Student: The site on SufC, the Fe-S cluster assembly ATPase, mixes nonpolar side chains with charged ones. How can a minibinder cover the oily surface without stranding charges away from water?

The target sequence is MQLDIIKKMLKVKDLRVSAEDKDILKGINLEIKSGEVHCIMGPNGAGKSTLVNSLMGHPSYEVLSGEVSLNDSNLLELEPFERSLEGVFLAFQYPREIAGVTLFNFLLAAYNEHMFHQDQDYRRMKAFKFRKFIKPYLLDLKVPEDFLERYLNHGFSGGEKKKIEILQLKLFNPKIALLDETDSGLDVDALKVVSQGINDFKSKENAILIVTHYQRILDHVKPDFVHVMKDGKIVKSGDYKFAQELEQKGFEWITE

The starting binder is MTRRELLKEMRRIWLRRKREGDTDQEALQAEFERLIEEGNPSPKDARPAKKDMIYLLLHFPLQ

Folding the sequences together gives this model.
């Protein structure tokens, strides 16, 4: 029974999505098995971020048709937080004006909710114990402990935000991590943090979907499958041999 | 109001503010909090609805 979880993780069938009365995803088919790292590439406007956000239930996107399942769960029936509890990870954004929430209090609350969802007999970890519990994660990521006291709406650099994304990933240990890296390819430090975090998180029990338009990530992360998107569709897919070809040539020879 | 009804209204509020070009996250949070208070949910519905609210605010800001 436990081994059946390893076979299939995410299945997307003929997914069609619109925003602002415009069709953005025009029939996406994608299957990600446990243990696999998939990378989606393509030009800006291809629909990469829309795919990730639609899988997570972003309010801007209306699912017109298709199917999305995580193992046996129909994700389209679930609200965003429920998808998170079922094991779909998307990092939080840094809104300027959510006052009063520190990184520590967010992580403590979220960790306790994930653990309680998994085990109804789980007793919520109190702040003192959680602070001790989280220290090895901070040391491993070279995140200063004083980051815990910062408010989420204040003052993390791009590289610091990426370290916090990986911290969340390791703490919550999701079934599938959705990593939208469309804005990180120009920041060498952010790319290294994300790549190291992906390689550390990768296991036979989880799956990773990365979306980016920078083929340079392929130098650092070796995906099992790569997919090229254009105009809301996956136009070509391949295994690691194709990934090597994209690393050398980029993807413009496919999308142009 | 139930948790499901509250979240449906939160989505409506979010979309309305987005269409109006409103990027004021504090005002969005205040409107969500007022919705929950005025909806008078049982504790069984209120607690998860507040978590749904925080999730939306952090992962899908108006920008």
């Amino acid at each position: 029974m436990q081994l059946d979880i390893i076979k299939k993780m995410l299945k997307v069938k003929d997914l069609r999505v619109s925003a602002e009365d415009k069709d953005i995803l025009k029939g996406i088919n994608l299957e990600i098995k446990s243990g696999e790292v998939h990378c989606i590439m393509g030009p800006n406007g291809a629909g990469k971020s829309t795919l990730v956000n639609s899988l997570m239930g972003h309010p801007s996107y209306e699912v017109l048709s298709g199917e999305v399942s995580l193992n046996d769960s129909n994700l389209l029936e679930l609200e965003p937080f429920e998808r998170s509890l079922e094991g779909v990870f998307l990092a939080f954004q840094y809104p300027r004006e959510i006052a009063g929430v520190t990184l520590f209090n967010f992580l403590l609350a979220a960790y306790n909710e994930h653990m309680f969802h998994q085990d109804q007999d789980y007793r919520r970890m109190k702040a003192f114990k959680f602070r001790k519990f989280i220290k090895p994660y901070l040391l491993d990521l070279k995140v200063p402990e004083d980051f815990l006291e910062r408010y989420l709406n204040h003052g993390f650099s791009g590289g610091e935000k990426k370290k916090i994304e990986i911290l969340q990933l390791k703490l919550f240990n999701p079934k599938i991590a959705l990593l939208d890296e469309t804005d990180s390819g120009l920041d060498v430090d952010a790319l290294k943090v994300v790549s190291q975090g992906i390689n550390d998180f990768k296991s036979k029990e989880n799956a990773i979907l990365i979306v980016t338009h920078y083929q340079r990530i392929l130098d650092h992360v070796k995906p099992d499958f790569v997919h090229v998107m254009k105009d809301g569709k996956i136009v070509k897919s391949g295994d690691y041999k194709f990934a090597q070809e994209l690393e050398q040539k980029g993807f413009e020879w496919i999308t142009e | 109001m139930t948790r499901r009804e509250l979240l449906k209204e939160m989505r409506r509020i979010w979309l309305r503010r987005k269409r109006e070009g409103d990027t004021d996250q504090e005002a969005l949070q205040a409107e969500f909090e007022r919705l929950i208070e005025e909806g008078n949910p049982s504790p069984k519905d209120a607690r998860p609805a507040k978590k749904d609210m925080i999730y939306l605010l952090l992962h899908f800001p108006l920008q």

Tutor: Each substitution probes that balance. The structures and the changes in binding here are all predicted, and none is measured.

Student: Binder Lys51, in helix 3, touches target Phe81 and forms a salt bridge with target Glu113, close to Arg124. What does Lys51→Gln do?

Tutor: The predicted effect is positive, and this becomes the working design, the basis for subsequent steps. Gln51 lies against target Phe81, Ala109 and Ala110. Relieving repulsion from Arg124 may outweigh losing the salt bridge.

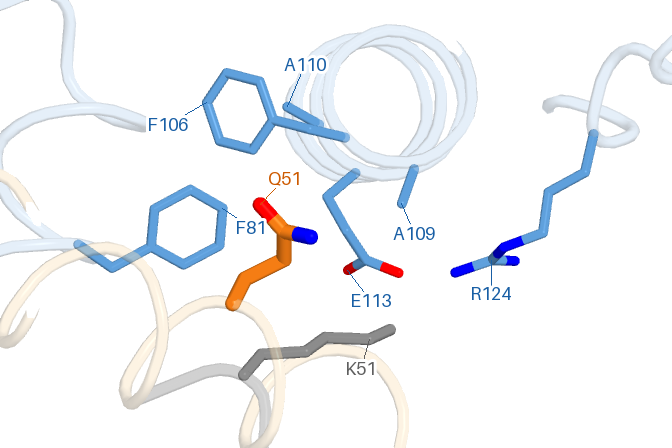
Lys51→Gln, with the old side chain gray, the new one orange, and target residues including Phe81, Ala109, Glu113 and Arg124 blue. Each close-up shows one of several predicted models, with close polar atoms joined by dashes; the text goes by what most predictions agree on, which may be fewer bonds.

Student: What about Glu26→Lys, Leu56→Tyr and Leu57→Trp together? On the target, Glu26 of helix 2 grazes Arg96, while helix 3's Leu56 grazes Pro59 and Pro80 and its Leu57 touches Ile98.

Tutor: Their predicted effect is negative, so they are dropped. Lys26 meets target Glu97, Tyr56 meets Pro59, and Trp57 stays on Ile98. Binder Leu58 loses its backbone hydrogen bond to target Tyr94, so added bulk may shift the helix, though no single substitution can be blamed.

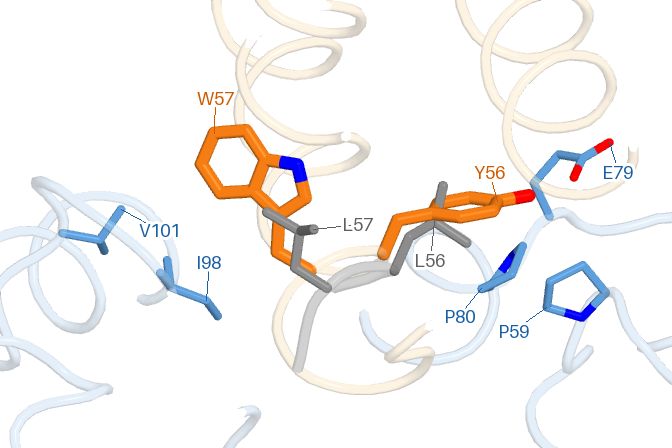
Leu57→Trp and Leu56→Tyr near target Pro59, Pro80 and Ile98.

Student: Binder Phe60, in the loop after helix 3, covers target Met56, Gly57, His58, Pro59 and Pro80. How does Phe60→Ile fare?

Tutor: It has a strongly negative predicted effect, and Phe60 stays. Isoleucine reaches only His58 and Pro59, probably because a short, branched chain cannot span what the ring does.

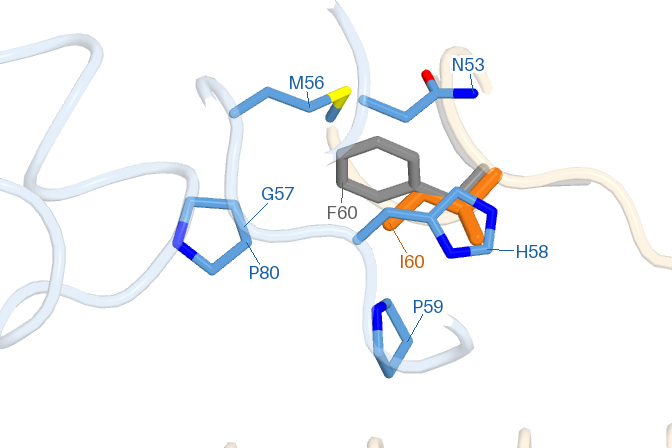
Phe60→Ile among target Met56, Gly57, His58, Pro59 and Pro80.

Student: Suppose Trp14→Arg, Pro48→Met and Leu56→Lys come together. Trp14, in helix 1, rests on target His58, Pro59 and Ser60. Pro48, in helix 3, skims target Phe81 and Glu113, as Leu56 does Pro59 and Pro80.

Tutor: The predicted effect is about neutral, and the working design stands. Arg14 keeps Pro59 and hydrogen-bonds to Ser60, Met48 touches target Phe81 and Leu85, and Lys56 pairs with target Glu79. These gains may be offset by binder Leu58 losing its backbone bonds to target Gln93 and Tyr94.

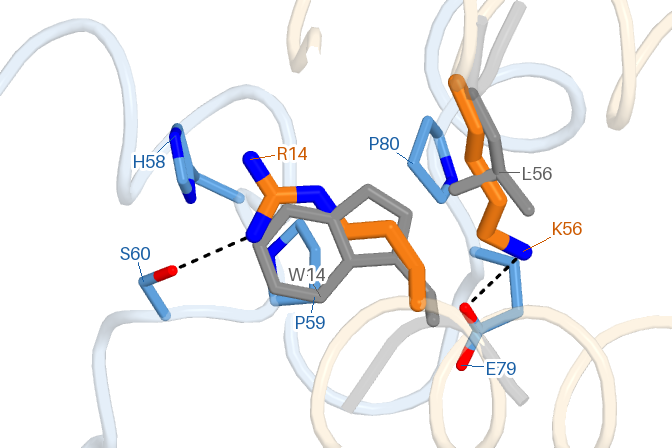
Trp14→Arg and Leu56→Lys beside target Pro59, Ser60 and Glu79.

Student: And Gln25→Arg, Pro48→His and Gln51→Leu? Gln25, in helix 2, touches target Tyr94, Pro48 has only its glancing contacts, and Gln51 meets target Phe81, Ala109 and Ala110.

Tutor: This step also comes out roughly neutral in the prediction and is not kept. His48 hydrogen-bonds to target Glu113, and Leu51 adds Phe106 and Glu113. But Arg25 sits by the like-charged target Arg96, and binder Leu58's backbone bonds go, plausibly cancelling any benefit.

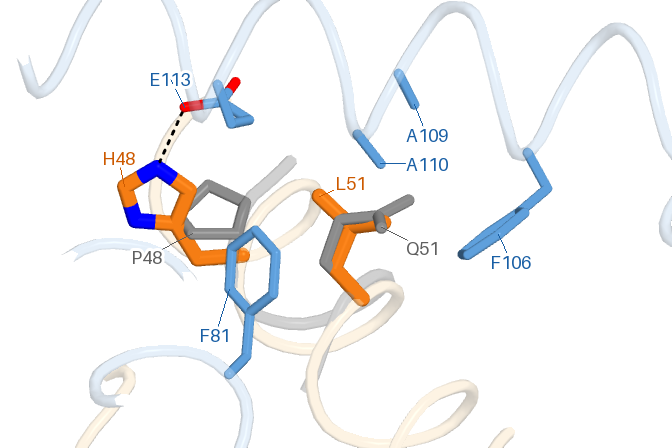
Gln51→Leu and Pro48→His with target Phe81, Phe106 and Glu113.

Student: Consider Arg3→Lys, Arg47→Phe and Leu58→Glu. Arg3, in helix 1, hardly reaches the target. Arg47, in helix 3, pairs with target Glu113 beside Arg124. Leu58 nestles among target Phe92, Ile98 and Leu152.

Tutor: The predicted effect is negative by a wide margin, so none carries forward. Lys3 pairs with target Glu82, and Phe47 touches Ala109 and Glu113 without a salt bridge. Glu58 keeps its nonpolar neighbours and bonds to target Asn153, but loses the backbone bonds. Burying its charge is the likeliest cost, although that is not isolated.

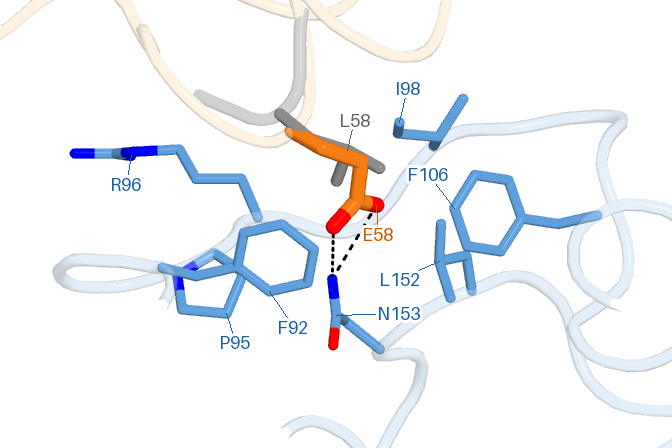
Leu58→Glu amid target Phe92, Ile98, Leu152 and Asn153.

Student: Binder His59, ending helix 3, touches target Leu90 and Phe92 and hydrogen-bonds to Leu90's backbone. What follows from His59→Leu?

Tutor: A positive predicted effect, so Leu59 joins the working design. It contacts target Met56, Leu90 and Phe92, and binder Tyr55 now reaches Phe92 too. This greasy patch seems to reward a nonpolar fit more than the hydrogen bond.

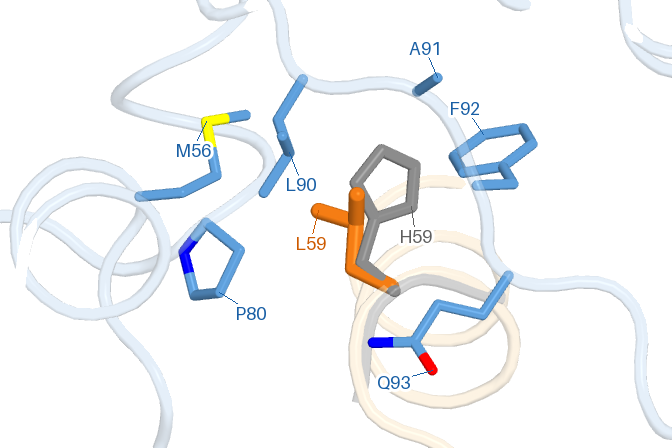
His59→Leu beside target Met56, Leu90 and Phe92.

Student: Binder Gln25 now lies against target Arg96. What of Gln25→Leu?

Tutor: Here the predicted effect is negative, and glutamine remains. Leu25 still touches Arg96, while binder Ile54 loses target Val101 and binder Tyr55 gains Pro80. These contacts offer no clear explanation.

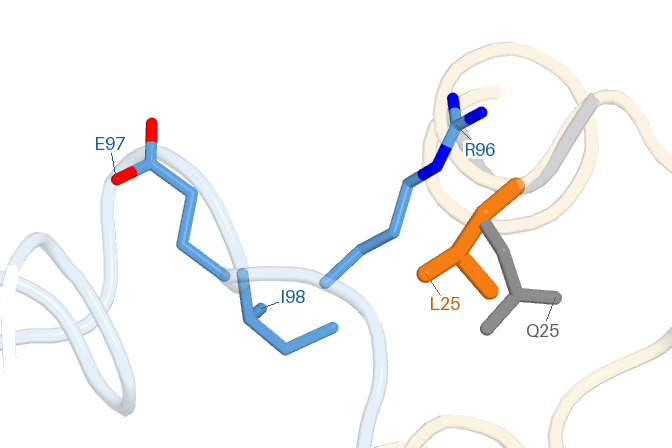
Gln25→Leu near target Arg96, Glu97 and Ile98.

Student: Binder Leu56 now rests on target Pro80. How about Leu56→Phe?

Tutor: It is set aside, its predicted effect being negative. The ring contacts target Pro59 instead, and binder Phe60 loses target Asn53, perhaps because the bulkier neighbour disturbs it.

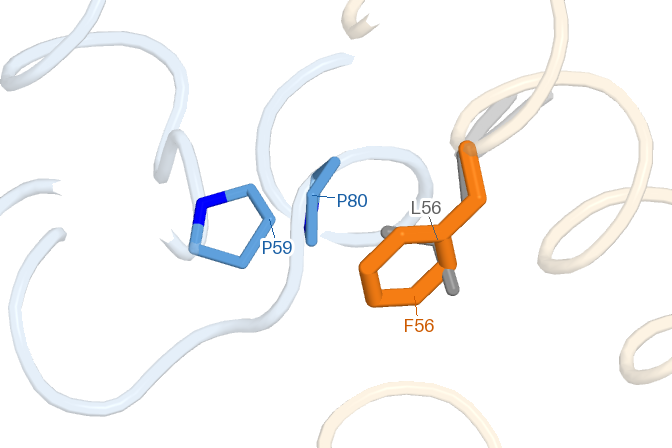
Leu56→Phe with target Pro59 and Pro80.

Student: Arg47→Asp reverses a binder charge that sits by target Glu113 and Arg124. What happens?

Tutor: The reversal has a negative predicted effect, so Arg47 stays. Asp47 scarcely reaches Glu113. Losing the salt bridge and facing an acid with another acid probably outweighs any relief near Arg124.

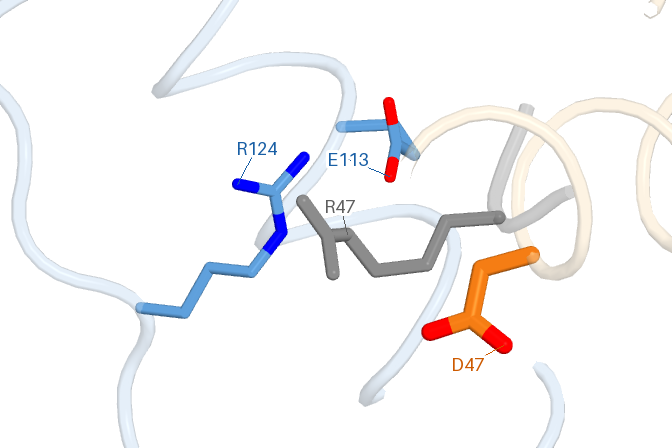
Arg47→Asp near target Glu113 and Arg124.

Student: Binder Tyr55, in helix 3, contacts target Phe81, Phe92 and Phe106 and hydrogen-bonds to Ser84. What does Tyr55→Leu bring?

Tutor: A large negative predicted effect, and tyrosine is retained. Leu55 touches only target Pro80 and Phe81. It apparently lacks the reach to join the other rings, and it has no hydroxyl for Ser84.

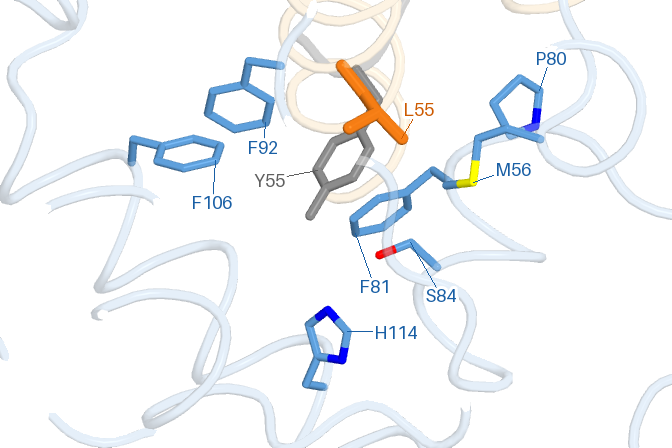
Tyr55→Leu among target Phe81, Ser84, Phe92 and Phe106.

Student: Take Leu7→Ala, Lys44→Glu and Leu56→Phe. Leu7, in helix 1, touches target Glu79, Lys44 in helix 3 has no lasting target contact, and Leu56 touches target Pro80.

Tutor: Together their predicted effect is positive, and all three enter the working design. Ala7 meets target Glu79 and Phe81, Phe56 meets Pro59, and Glu44 still has no steady partner. Binder Arg3 gains a salt bridge to target Glu113, and binder Arg4 bonds to the backbone of target Glu77. A smaller residue may let helix 1 settle closer. Since Phe56 alone is unfavorable, the gain seems to need one or both companions.

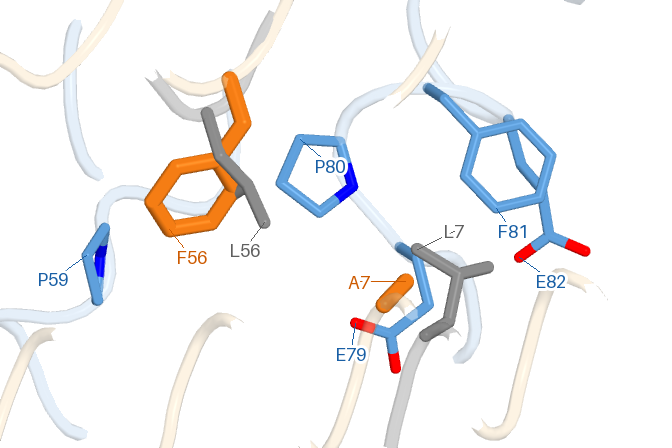
Leu7→Ala and Leu56→Phe near target Pro59, Glu79, Pro80 and Phe81.

Student: Binder Gln51 now touches target Phe106, Ala109 and Ala110, with a hydrogen bond to Phe106's backbone. What about Gln51→Leu alone?

Tutor: The predicted effect is negative, so Gln51 is kept. Leucine holds those neighbours and adds target Glu113, but cannot make the hydrogen bond, which likely matters more. Its earlier companions may have masked a cost.

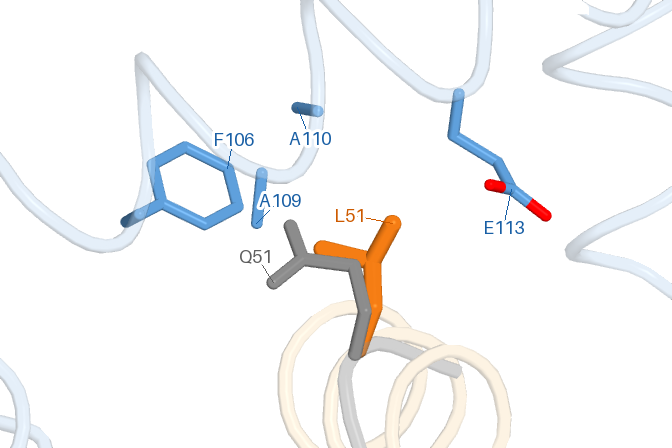
Gln51→Leu beside target Phe106, Ala109, Ala110 and Glu113.

Student: Binder Lys8, in helix 1, forms a salt bridge with target Glu79. And with Lys8→Arg?

Tutor: Essentially no change is predicted, and Lys8 stays. Arginine makes the same bridge, so either cation seems to serve.

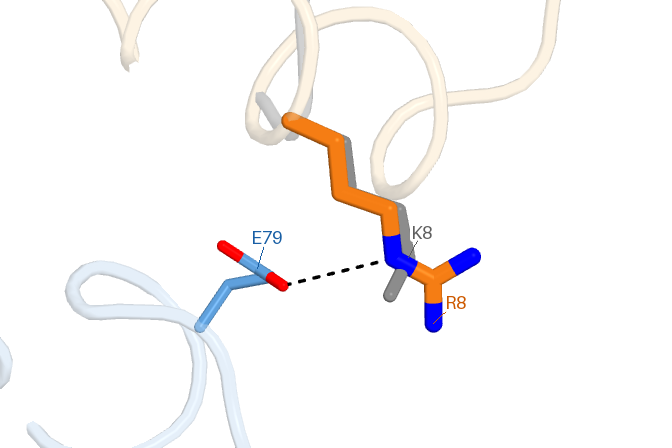
Lys8→Arg with target Glu79.

Student: How do Arg3→Met, Leu58→His and Pro61→Arg fare? Arg3 contacts target Phe81 and Glu113, Leu58 contacts target Phe92, Ile98, Phe106 and Leu152, and Pro61, in the terminal loop, touches target Gln93.

Tutor: Their combined predicted effect is negative, and they are discarded. Met3 touches target Glu82, with no salt bridge. His58 bonds to target Asn153 and Arg96's backbone but loses Phe106, while Arg61 approaches the positive Arg96. Any of these could contribute.

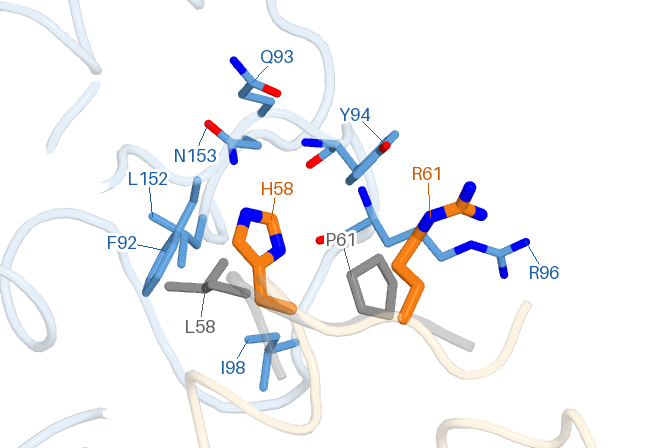
Leu58→His and Pro61→Arg near target Phe92, Arg96, Ile98 and Asn153.

Student: Binder Gln25 now has no persistent target contact. What does Gln25→Leu do in this setting?

Tutor: Its predicted effect is about neutral, so it is not adopted. Leu25 reaches target Pro95 and Glu97, yet new contacts alone evidently need not help.

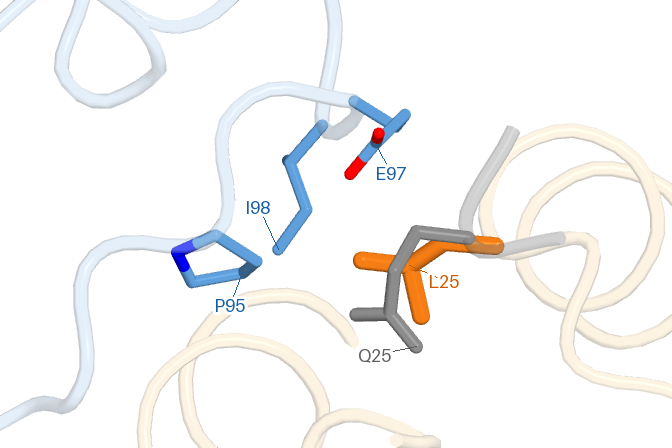
Gln25→Leu beside target Pro95, Glu97 and Ile98.

Student: Which design comes out best overall?

Tutor: The one carrying Leu7→Ala, Lys44→Glu, Lys51→Gln, Leu56→Phe and His59→Leu. Relative to the start, the predicted effect is strongly positive, and the interface is modelled with confidence.

Its sequence is MTRRELAKEMRRIWLRRKREGDTDQEALQAEFERLIEEGNPSPEDARPAKQDMIYFLLLFPLQ

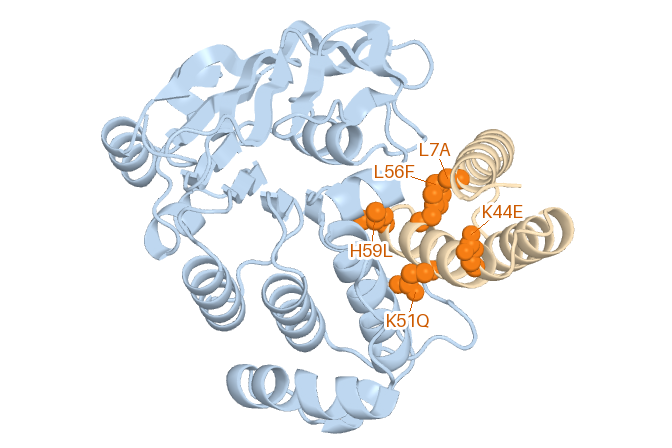
The whole final complex, with the target pale blue, the binder pale orange, and side chains that differ from the start as orange spheres.

Student: So what does this target want from a binder?

Tutor: The predictions favor a largely nonpolar core on helix 3 and the following loop. Binder position 55 suits tyrosine, reaching target Ser84 and Phe92, and position 60 suits a ring spanning target Met56 to Pro59. Leucines at 58 and 59 fit around target Phe92, though the evidence for 58 comes from combined substitutions. Position 51 does best with neutral, polar glutamine.

Around that core, they favor keeping binder Arg47, a cation at 8 facing target Glu79, and possibly a small residue at 7. They argue against shrinking the aromatics at 55 and 60, placing an acid at 47 and, less certainly, putting a polar group at 58 or a positive charge beside target Arg96.